User: What surface does this nanobody cover on its target, a four helix bundle protein from a Bacteroidota bacterium?

Target: MEKQQRSQQLIDRAKEQAIAVINLADALPVTRSADVMARQIIRSAASVGANYRAACRARSHAEFVSKMHDVQEEADETQYWLELLFRKGYIERAVYDVIAKEASELTAIFTASYTTARKNRV

Starting nanobody: QVQLVESGGGLVQAGGSLRLSCAASGRTFSTKFMGWFRQAPGKEREFVAAISKDGRSAYYADSVKGRFTISRDNAKNTVYLQMNSLKPEDTAVYYCAALKHLGAKASSDENGYWGQGTQVTVSS

Here is the predicted structure of the unmutated complex.
Amino acid sequence: MEKQQRSQQLIDRAKEQAIAVINLADALPVTRSADVMARQIIRSAASVGANYRAACRARSHAEFVSKMHDVQEEADETQYWLELLFRKGYIERAVYDVIAKEASELTAIFTASYTTARKNRV
Amino acid sequence: QVQLVESGGGLVQAGGSLRLSCAASGRTFSTKFMGWFRQAPGKEREFVAAISKDGRSAYYADSVKGRFTISRDNAKNTVYLQMNSLKPEDTAVYYCAALKHLGAKASSDENGYWGQGTQVTVSS
Repeated sequence: MEKQQRSQQLIDRAKEQAIAVINLADALPVTRSADVMARQIIRSAASVGANYRAACRARSHAEFVSKMHDVQEEADETQYWLELLFRKGYIERAVYDVIAKEASELTAIFTASYTTARKNRV
Repeated sequence: QVQLVESGGGLVQAGGSLRLSCAASGRTFSTKFMGWFRQAPGKEREFVAAISKDGRSAYYADSVKGRFTISRDNAKNTVYLQMNSLKPEDTAVYYCAALKHLGAKASSDENGYWGQGTQVTVSS
């Protein structure tokens, strides 16, 4: 039950990050580029939790590895969009530091999980 | 029409605490965050803290992180700034704002609705 509890905690954590991204996206300057990047980052941030939840339901180790690859990709993409928004001046530094730190931590967790899962393949 | 009224400022000794309040009236559909900014004599207005309208996202300047807490009471349409472990460098006029965006120019007058400010003075 400890493994199920950890998995649920990560699902919830990824969901809370997606909510933080949505709140941030709603507080971006009104420009064409901000609108485009808002749509992209909302999709990628929401996909992290959705794909991790699917990975937890995988019916084989191979399926789990495949889903975890998608999770770490979406988590990394979320970091990419955050950096672009910040460098464009669309996110205040104190806001960026908080949300980017969590995005980086989630990416590290899911990359480690993917790497470990891949090493255990036949 | 949006009005923001700050209260709770005053004189306090270093290490002390103050709680600022900001009562908002009127509708702010175009603003998604409420925030606190401060301006010391001879300095530009700087970001202190912001909180989303749903209360789930809060952000702090590095200089106040761990000492200040922003919160809100939606039933009272009021935002608070709890300031602990105050230092002389926290001395400033503190402004409440309803913000349109949280970009690099978040402190600009065009970025939303601003209160008149409340003085906080921290003596050593």

Expert: It covers two helical stretches of the target, around Asn23 and Val95, and the adjoining loops at Pro29 and Gly89. Numbering runs sequentially along each chain, without an antibody scheme. All structures and binding effects here are computed, not measured. Each design alters the parent, meaning the best binder so far.

User: The binder's Lys32, in CDR1, rests against target Asp26, and Ala104, in CDR3, makes a backbone hydrogen bond with target Gly89. Are Lys32 to Gln and Ala104 to Asn expected to increase affinity?

Expert: Yes, a large increase is expected, and this becomes the parent. Gln32 still touches target Asp26 and adds hydrogen bonding to Asn23, including its backbone. Asn104 keeps alanine's contacts. The glutamine amide, both donor and acceptor, is the likelier cause, though neither substitution is tested alone.

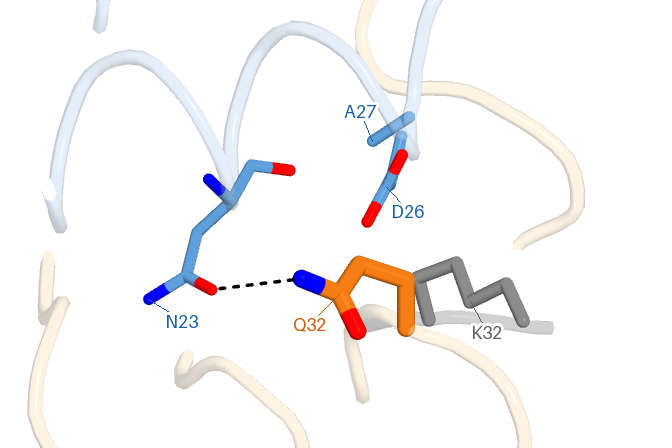
Lys32 to Gln beside target Asn23, Asp26 and Ala27, with the old side chain gray, the new orange and the target blue. These views use one predicted model apiece and draw its polar contacts as dashes; a bond that most other predictions lack is treated as absent in the text.

User: Ser52, in CDR2, lies against target Asn23, while Lys100, in CDR3, grazes target Ala27. Would you expect Ser52 to Thr with Lys100 to Leu to help engagement?

Expert: No, they should hinder it greatly. The prediction finds no reliable placement for the binder, leaving no contacts to explain why.

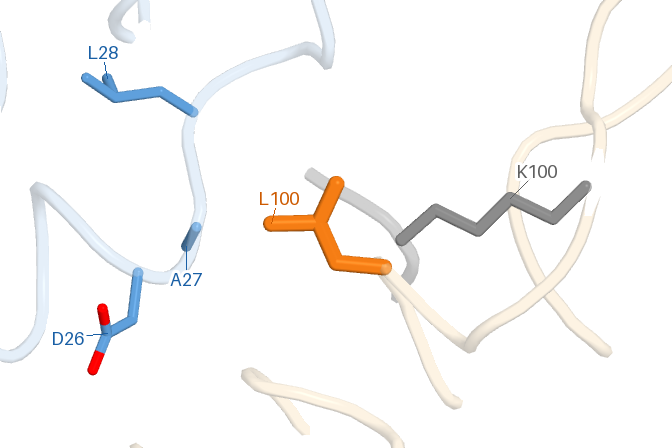
Lys100 to Leu near target Asp26, Ala27 and Leu28, overlaid on the parent's pose.

User: In CDR3, Leu102 forms backbone hydrogen bonds with target Ala27 and Glu92, and Gly103 skims the target's Gly89 to Glu92 loop. Would a variant with Leu102 to Thr and Gly103 to Leu bind less well than the parent?

Expert: Yes, far less well by prediction, with no dependable pose. Threonine branches close to the backbone and leucine adds bulk where glycine has no side chain, so either might disturb this close approach.

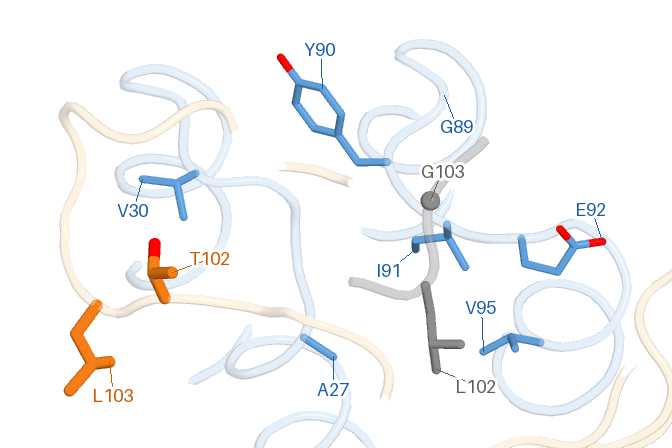
Leu102 to Thr and Gly103 to Leu near target Ala27, Glu92 and Val95, overlaid on the parent's pose.

User: In CDR2, Ser52 touches target Asn23 and Tyr59 covers target Val95 and Val98. Were the binder to carry Ser52 to Arg and Tyr59 to Ala, how would it fare?

Expert: Likely far worse than the parent, and it docks differently. Arg52 hydrogen bonds to target Gln17 and touches Val98 and Glu102, while Ala59 meets target Ala94 and Val98. These contacts probably cannot replace the original fit, including a ring over the valines.

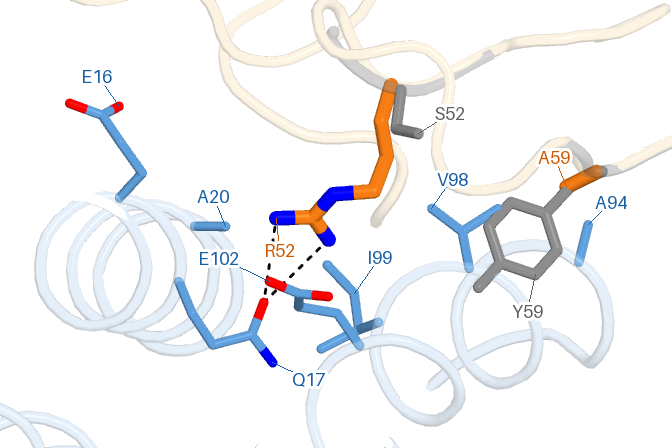
Ser52 to Arg and Tyr59 to Ala near target Gln17, Val98 and Glu102, with the parent overlaid on the new pose.

User: Tyr59 sits on those target valines, and Leu102 lies against target Ala27. Are Tyr59 to Ile and Leu102 to Val expected to raise affinity?

Expert: No, a large decrease is expected, and the binder's position becomes uncertain. Both replacements are hydrophobic but shorter and branched near the backbone, suggesting that shape matters in at least one spot.

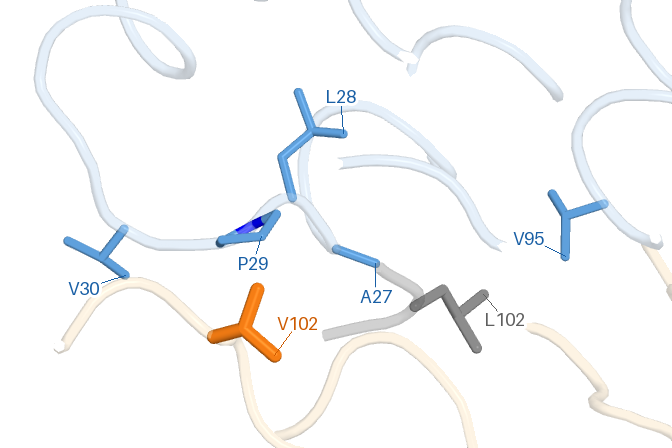
Leu102 to Val near target Ala27, Pro29 and Val95, overlaid on the parent's pose.

User: His101, in CDR3, leans on target Pro29, and Gly103 brushes the target's Gly89 loop. Would you expect His101 to Gly with Gly103 to Tyr to help?

Expert: No, engagement should suffer badly, and no trustworthy pose emerges. Removing the ring beside target Pro29 may cost packing, while the added tyrosine may lack room.

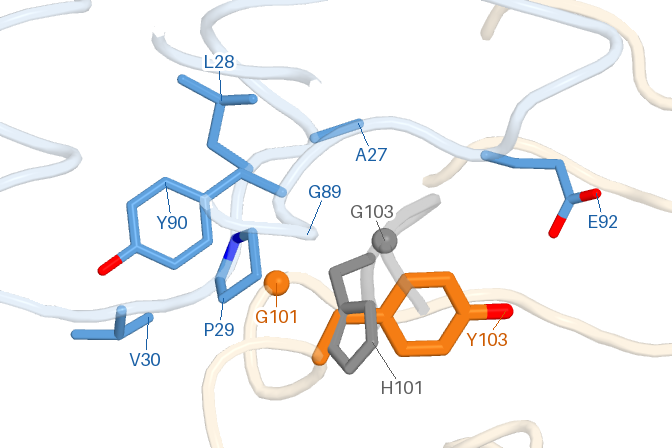
His101 to Gly and Gly103 to Tyr near target Pro29, Gly89 and Tyr90, overlaid on the parent's pose.

User: Ser57, in CDR2, hydrogen bonds to target Asn23, and His101 touches target Pro29. Would Ser57 to Asn with His101 to Asn bind less well than the parent?

Expert: No, it is predicted to bind better, and becomes the parent. Asn57 keeps the bond to target Asn23 and also reaches Ala20. Asn101 touches target Leu28 as well as Pro29. Compact amides seem to fill both spots while staying polar, though their contributions cannot be separated.

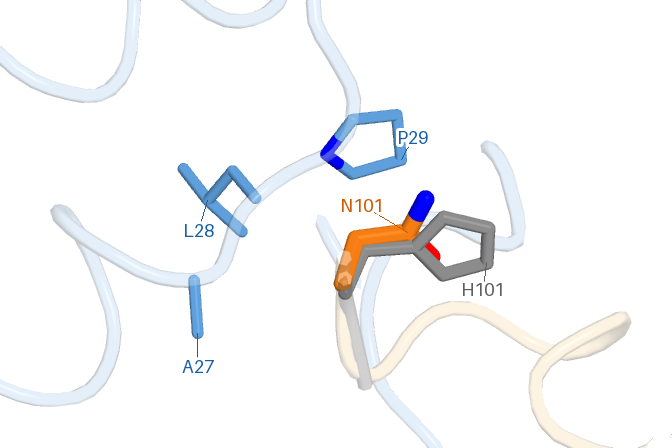
His101 to Asn beside target Ala27, Leu28 and Pro29.

User: Leu102 bonds through its backbone to target Ala27 and Glu92, as Asn104 does to target Gly89. How would the binder fare with Leu102 to Phe and Asn104 to Ser?

Expert: Likely far worse than the parent. Ser104 keeps its backbone bond, but Phe102 bonds to target Ile91 instead and lies against Glu92 and Val95. Binder Gln32 also loses target Asn23. The larger ring may displace CDR3, with effects reaching CDR1.

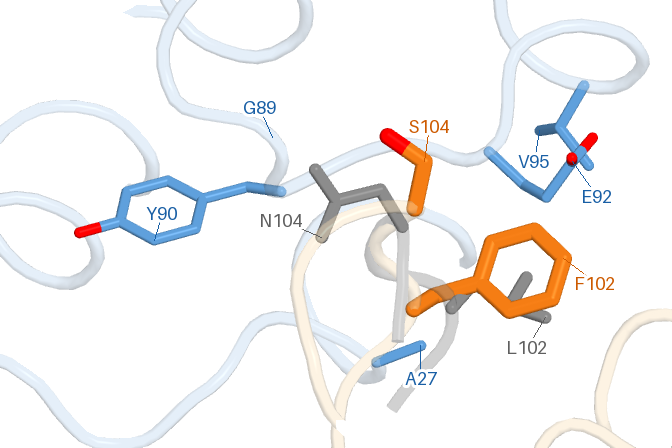
Leu102 to Phe and Asn104 to Ser near target Ala27, Gly89, Glu92 and Val95.

User: Gly103 lightly touches the target loop where Asn104 bonds to Gly89. Are Gly103 to Ile and Asn104 to Tyr expected to increase affinity?

Expert: No, a steep drop is expected. The pose shifts: Ile103 meets target Asn23 and Val95, Tyr104 finds no lasting partner, and binder Gln32 loses target Asn23 and Asp26. As with leucine and tyrosine at 103, bulk probably keeps CDR3 from settling against the loop.

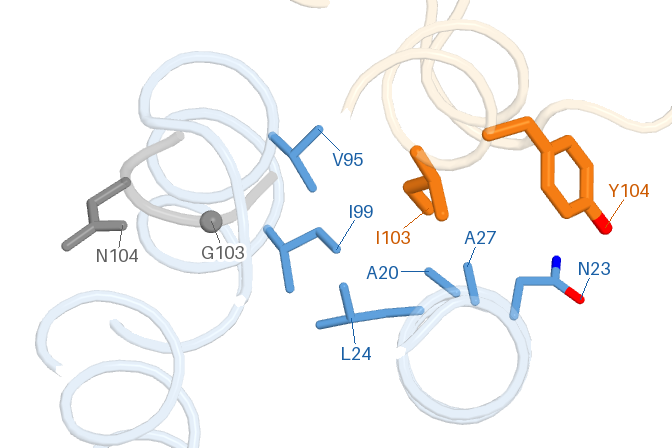
Gly103 to Ile and Asn104 to Tyr near target Asn23 and Val95, with the parent overlaid on the new pose.

User: Asn104 holds target Gly89, while Ala106, also in CDR3, has no consistent contact. Would you expect Asn104 to Ala with Ala106 to Ile to help engagement?

Expert: Yes, they should help, and this becomes the parent. Ala104, the starting residue, keeps the backbone bond, which needs no amide side chain. Ile106 rests against target Glu92, which binder Phe47 no longer touches, and binder Leu102 regains target Val95. Isoleucine plausibly covers the glutamate's nonpolar stem, though its effect is not isolated.

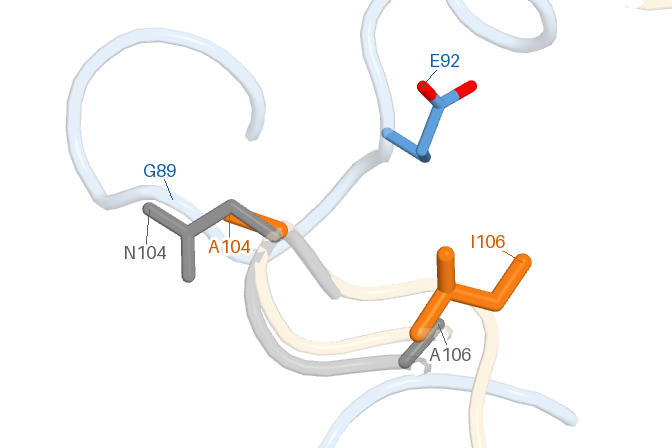
Asn104 to Ala and Ala106 to Ile beside target Gly89 and Glu92.

User: Ser52 adjoins target Asn23, and Tyr59 now spans target Val95, Val98 and Ile99. Would Ser52 to Tyr with Tyr59 to Phe bind less well than the parent?

Expert: Yes, predicted binding is much weaker, without a credible pose. Phenylalanine drops only a hydroxyl, so crowding by Tyr52 is the more obvious suspect, but either could be responsible.

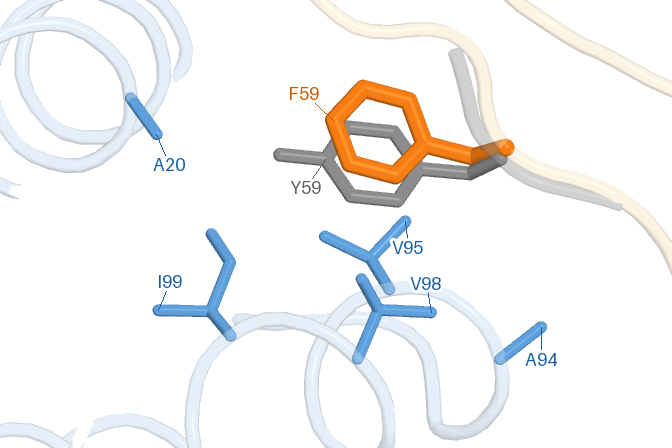
Tyr59 to Phe near target Val95, Val98 and Ile99, overlaid on the parent's pose.

User: In CDR1, Gln32 hydrogen bonds to target Asn23 and touches Asp26 and Ala27, while Phe33 lies on target Asn23 and Ala27. How would Gln32 to Lys with Phe33 to Ile fare?

Expert: Likely worse than the parent. Lys32 has no stable contact, and Ile33 keeps only target Ala27. Binder Asp62 also nears the like-charged target Asp97. Losing the hold on target Asn23 probably matters, consistent with the earlier gain involving Gln32.

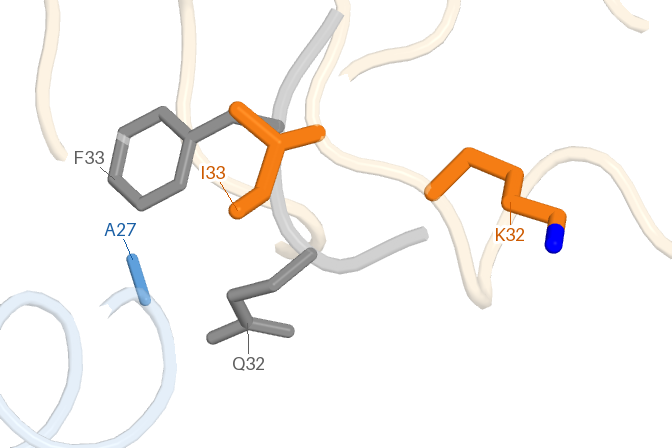
Gln32 to Lys and Phe33 to Ile near target Ala27, with the parent overlaid on the new pose.

User: Tyr59 covers the target's hydrophobic patch, and Asn101 touches target Leu28 and Pro29. Are Tyr59 to Trp and Asn101 to Ser expected to raise affinity?

Expert: No, a large decrease is expected. Trp59 keeps the target valines but loses Ile99, and Ser101 keeps only target Pro29. Binder Phe33 gains target Asp26, but Gln32 loses both it and Asn23. The wider ring or shorter serine may unsettle the fit.

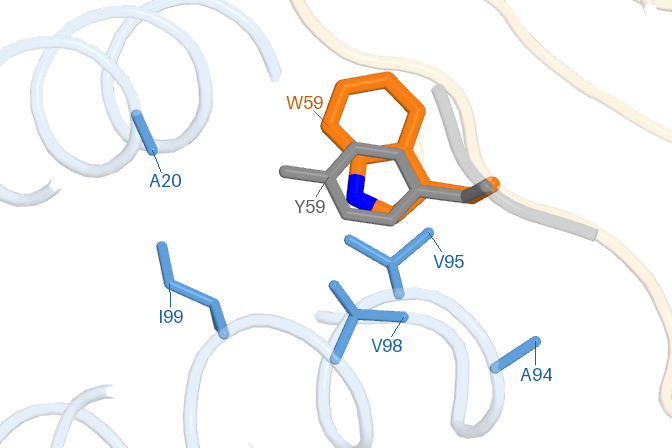
Tyr59 to Trp beside target Val95, Val98 and Ile99.

User: Asn101 sits against target Leu28 and Pro29, and Ile106 against target Glu92. Would you expect Asn101 to Trp with Ile106 to His to help?

Expert: No, they should hinder engagement severely. Trp101 keeps the same neighbors, but His106 leaves target Glu92, which binder Phe47 touches again. Binder Leu102 loses packing against target Ala27, and binder Asp62 approaches target Asp97. Lost isoleucine packing or tryptophan's bulk could loosen CDR3.

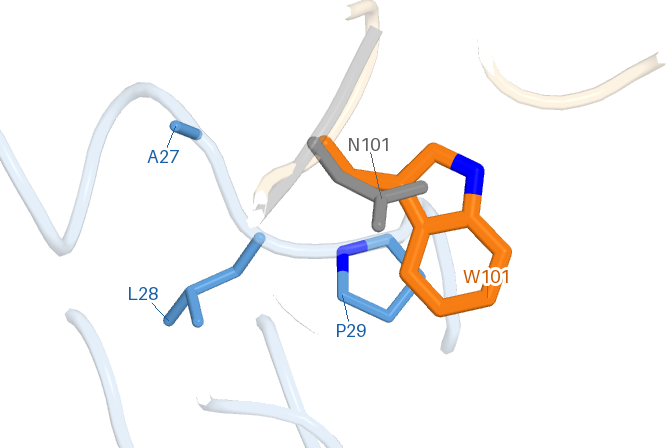
Asn101 to Trp beside target Ala27, Leu28 and Pro29.

User: Asp54, in CDR2, hydrogen bonds to target Asn23, and Asn101 meets target Leu28 and Pro29. Would Asp54 to Gln with Asn101 to Asp bind less well than the parent?

Expert: Yes, far less well by prediction, and no pose is convincing. Glutamine may overreach target Asn23, while aspartate puts a charge beside nonpolar residues.

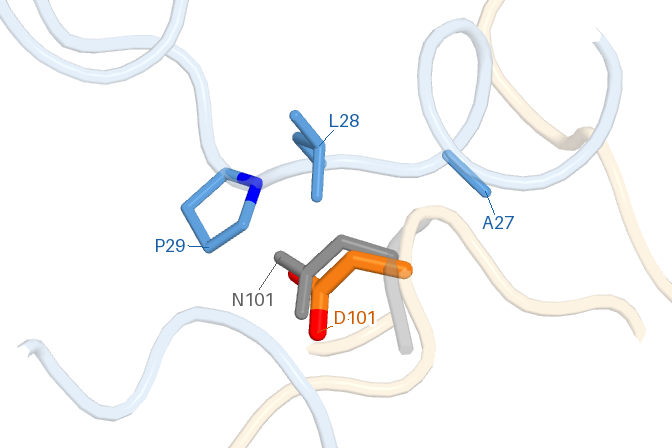
Asn101 to Asp near target Ala27, Leu28 and Pro29, overlaid on the parent's pose.

User: Asp54 bonds to target Asn23, and Ala104 to target Gly89. Were the binder to carry Asp54 to Ala and Ala104 to Gln, how would it fare?

Expert: Likely far worse, with its placement unresolved. Alanine cannot make aspartate's side-chain hydrogen bond. Since position 104 accommodates asparagine, that loss seems the likelier cause, though the longer glutamine may contribute.

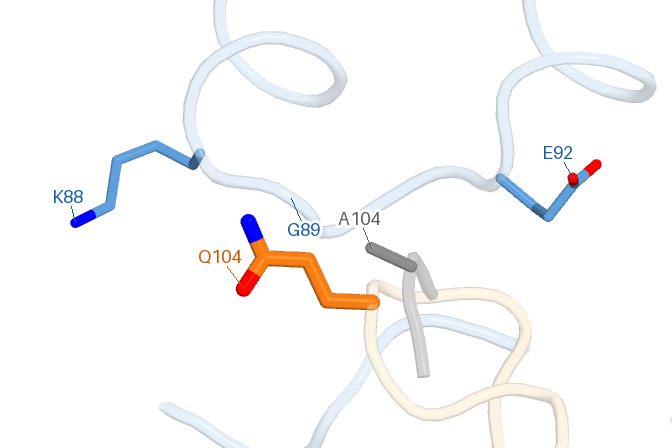
Ala104 to Gln near target Lys88, Gly89 and Glu92, overlaid on the parent's pose.

User: Ser52 touches target Asn23, and Asn57 bonds to it while reaching target Ala20. Are Ser52 to Gly and Asn57 to Ser expected to increase affinity?

Expert: No, a large decrease is expected. Gly52 makes no persistent contact, and Ser57 keeps the bond but loses target Ala20. Binder Gln32 no longer packs against target Asn23, and binder Asp62 nears target Asp97. The smaller residues probably leave this site underfilled.

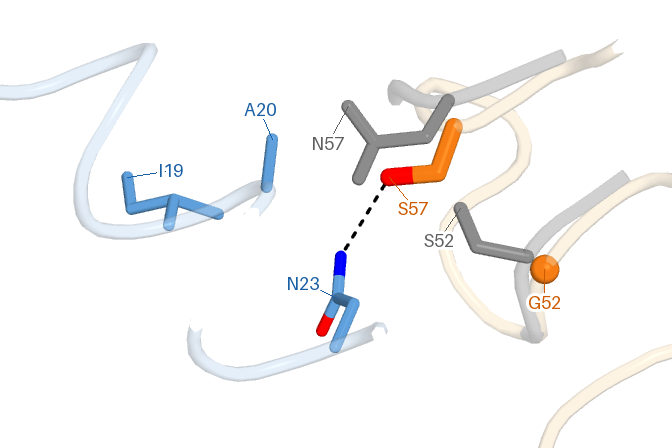
Ser52 to Gly and Asn57 to Ser beside target Ile19, Ala20 and Asn23.

User: Which design is best overall?

Expert: The one carrying Lys32 to Gln, Ser57 to Asn, His101 to Asn and Ala106 to Ile. It has a confidently modelled interface and is predicted to bind far better than the start.

Final nanobody: QVQLVESGGGLVQAGGSLRLSCAASGRTFSTQFMGWFRQAPGKEREFVAAISKDGRNAYYADSVKGRFTISRDNAKNTVYLQMNSLKPEDTAVYYCAALKNLGAKISSDENGYWGQGTQVTVSS

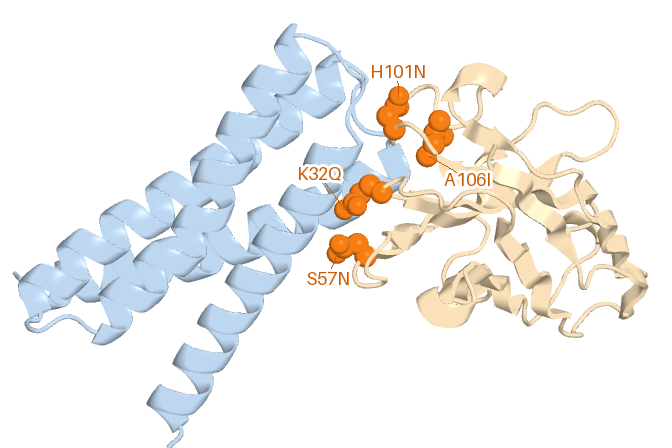
The final complex, with the target pale blue, the binder pale orange and side chains that differ from the start as orange spheres.

User: What does this target want from a binder?

Expert: The predictions favor a snug polar cluster around target Asn23: hydrogen bonds from binder Gln32, Asp54 and Asn57, with small Ser52 and aromatic Phe33 alongside. Nearby, binder Arg56 forms a salt bridge with target Glu16. The target's Val95, Val98 and Ile99 suit tyrosine at binder position 59.

In CDR3, they favor a compact neutral amide at 101, leucine at 102, glycine at 103, alanine or asparagine at 104, and isoleucine at 106 against target Glu92. The loop's backbone bonds to target Ala27, Gly89 and Glu92 appear worth preserving.

They disfavor bulk at 103, resizing Ser52, replacing Asp54, Tyr59 or Leu102, and changes that pull Gln32 off target Asn23. Because substitutions come in pairs, each single-position preference remains an inference.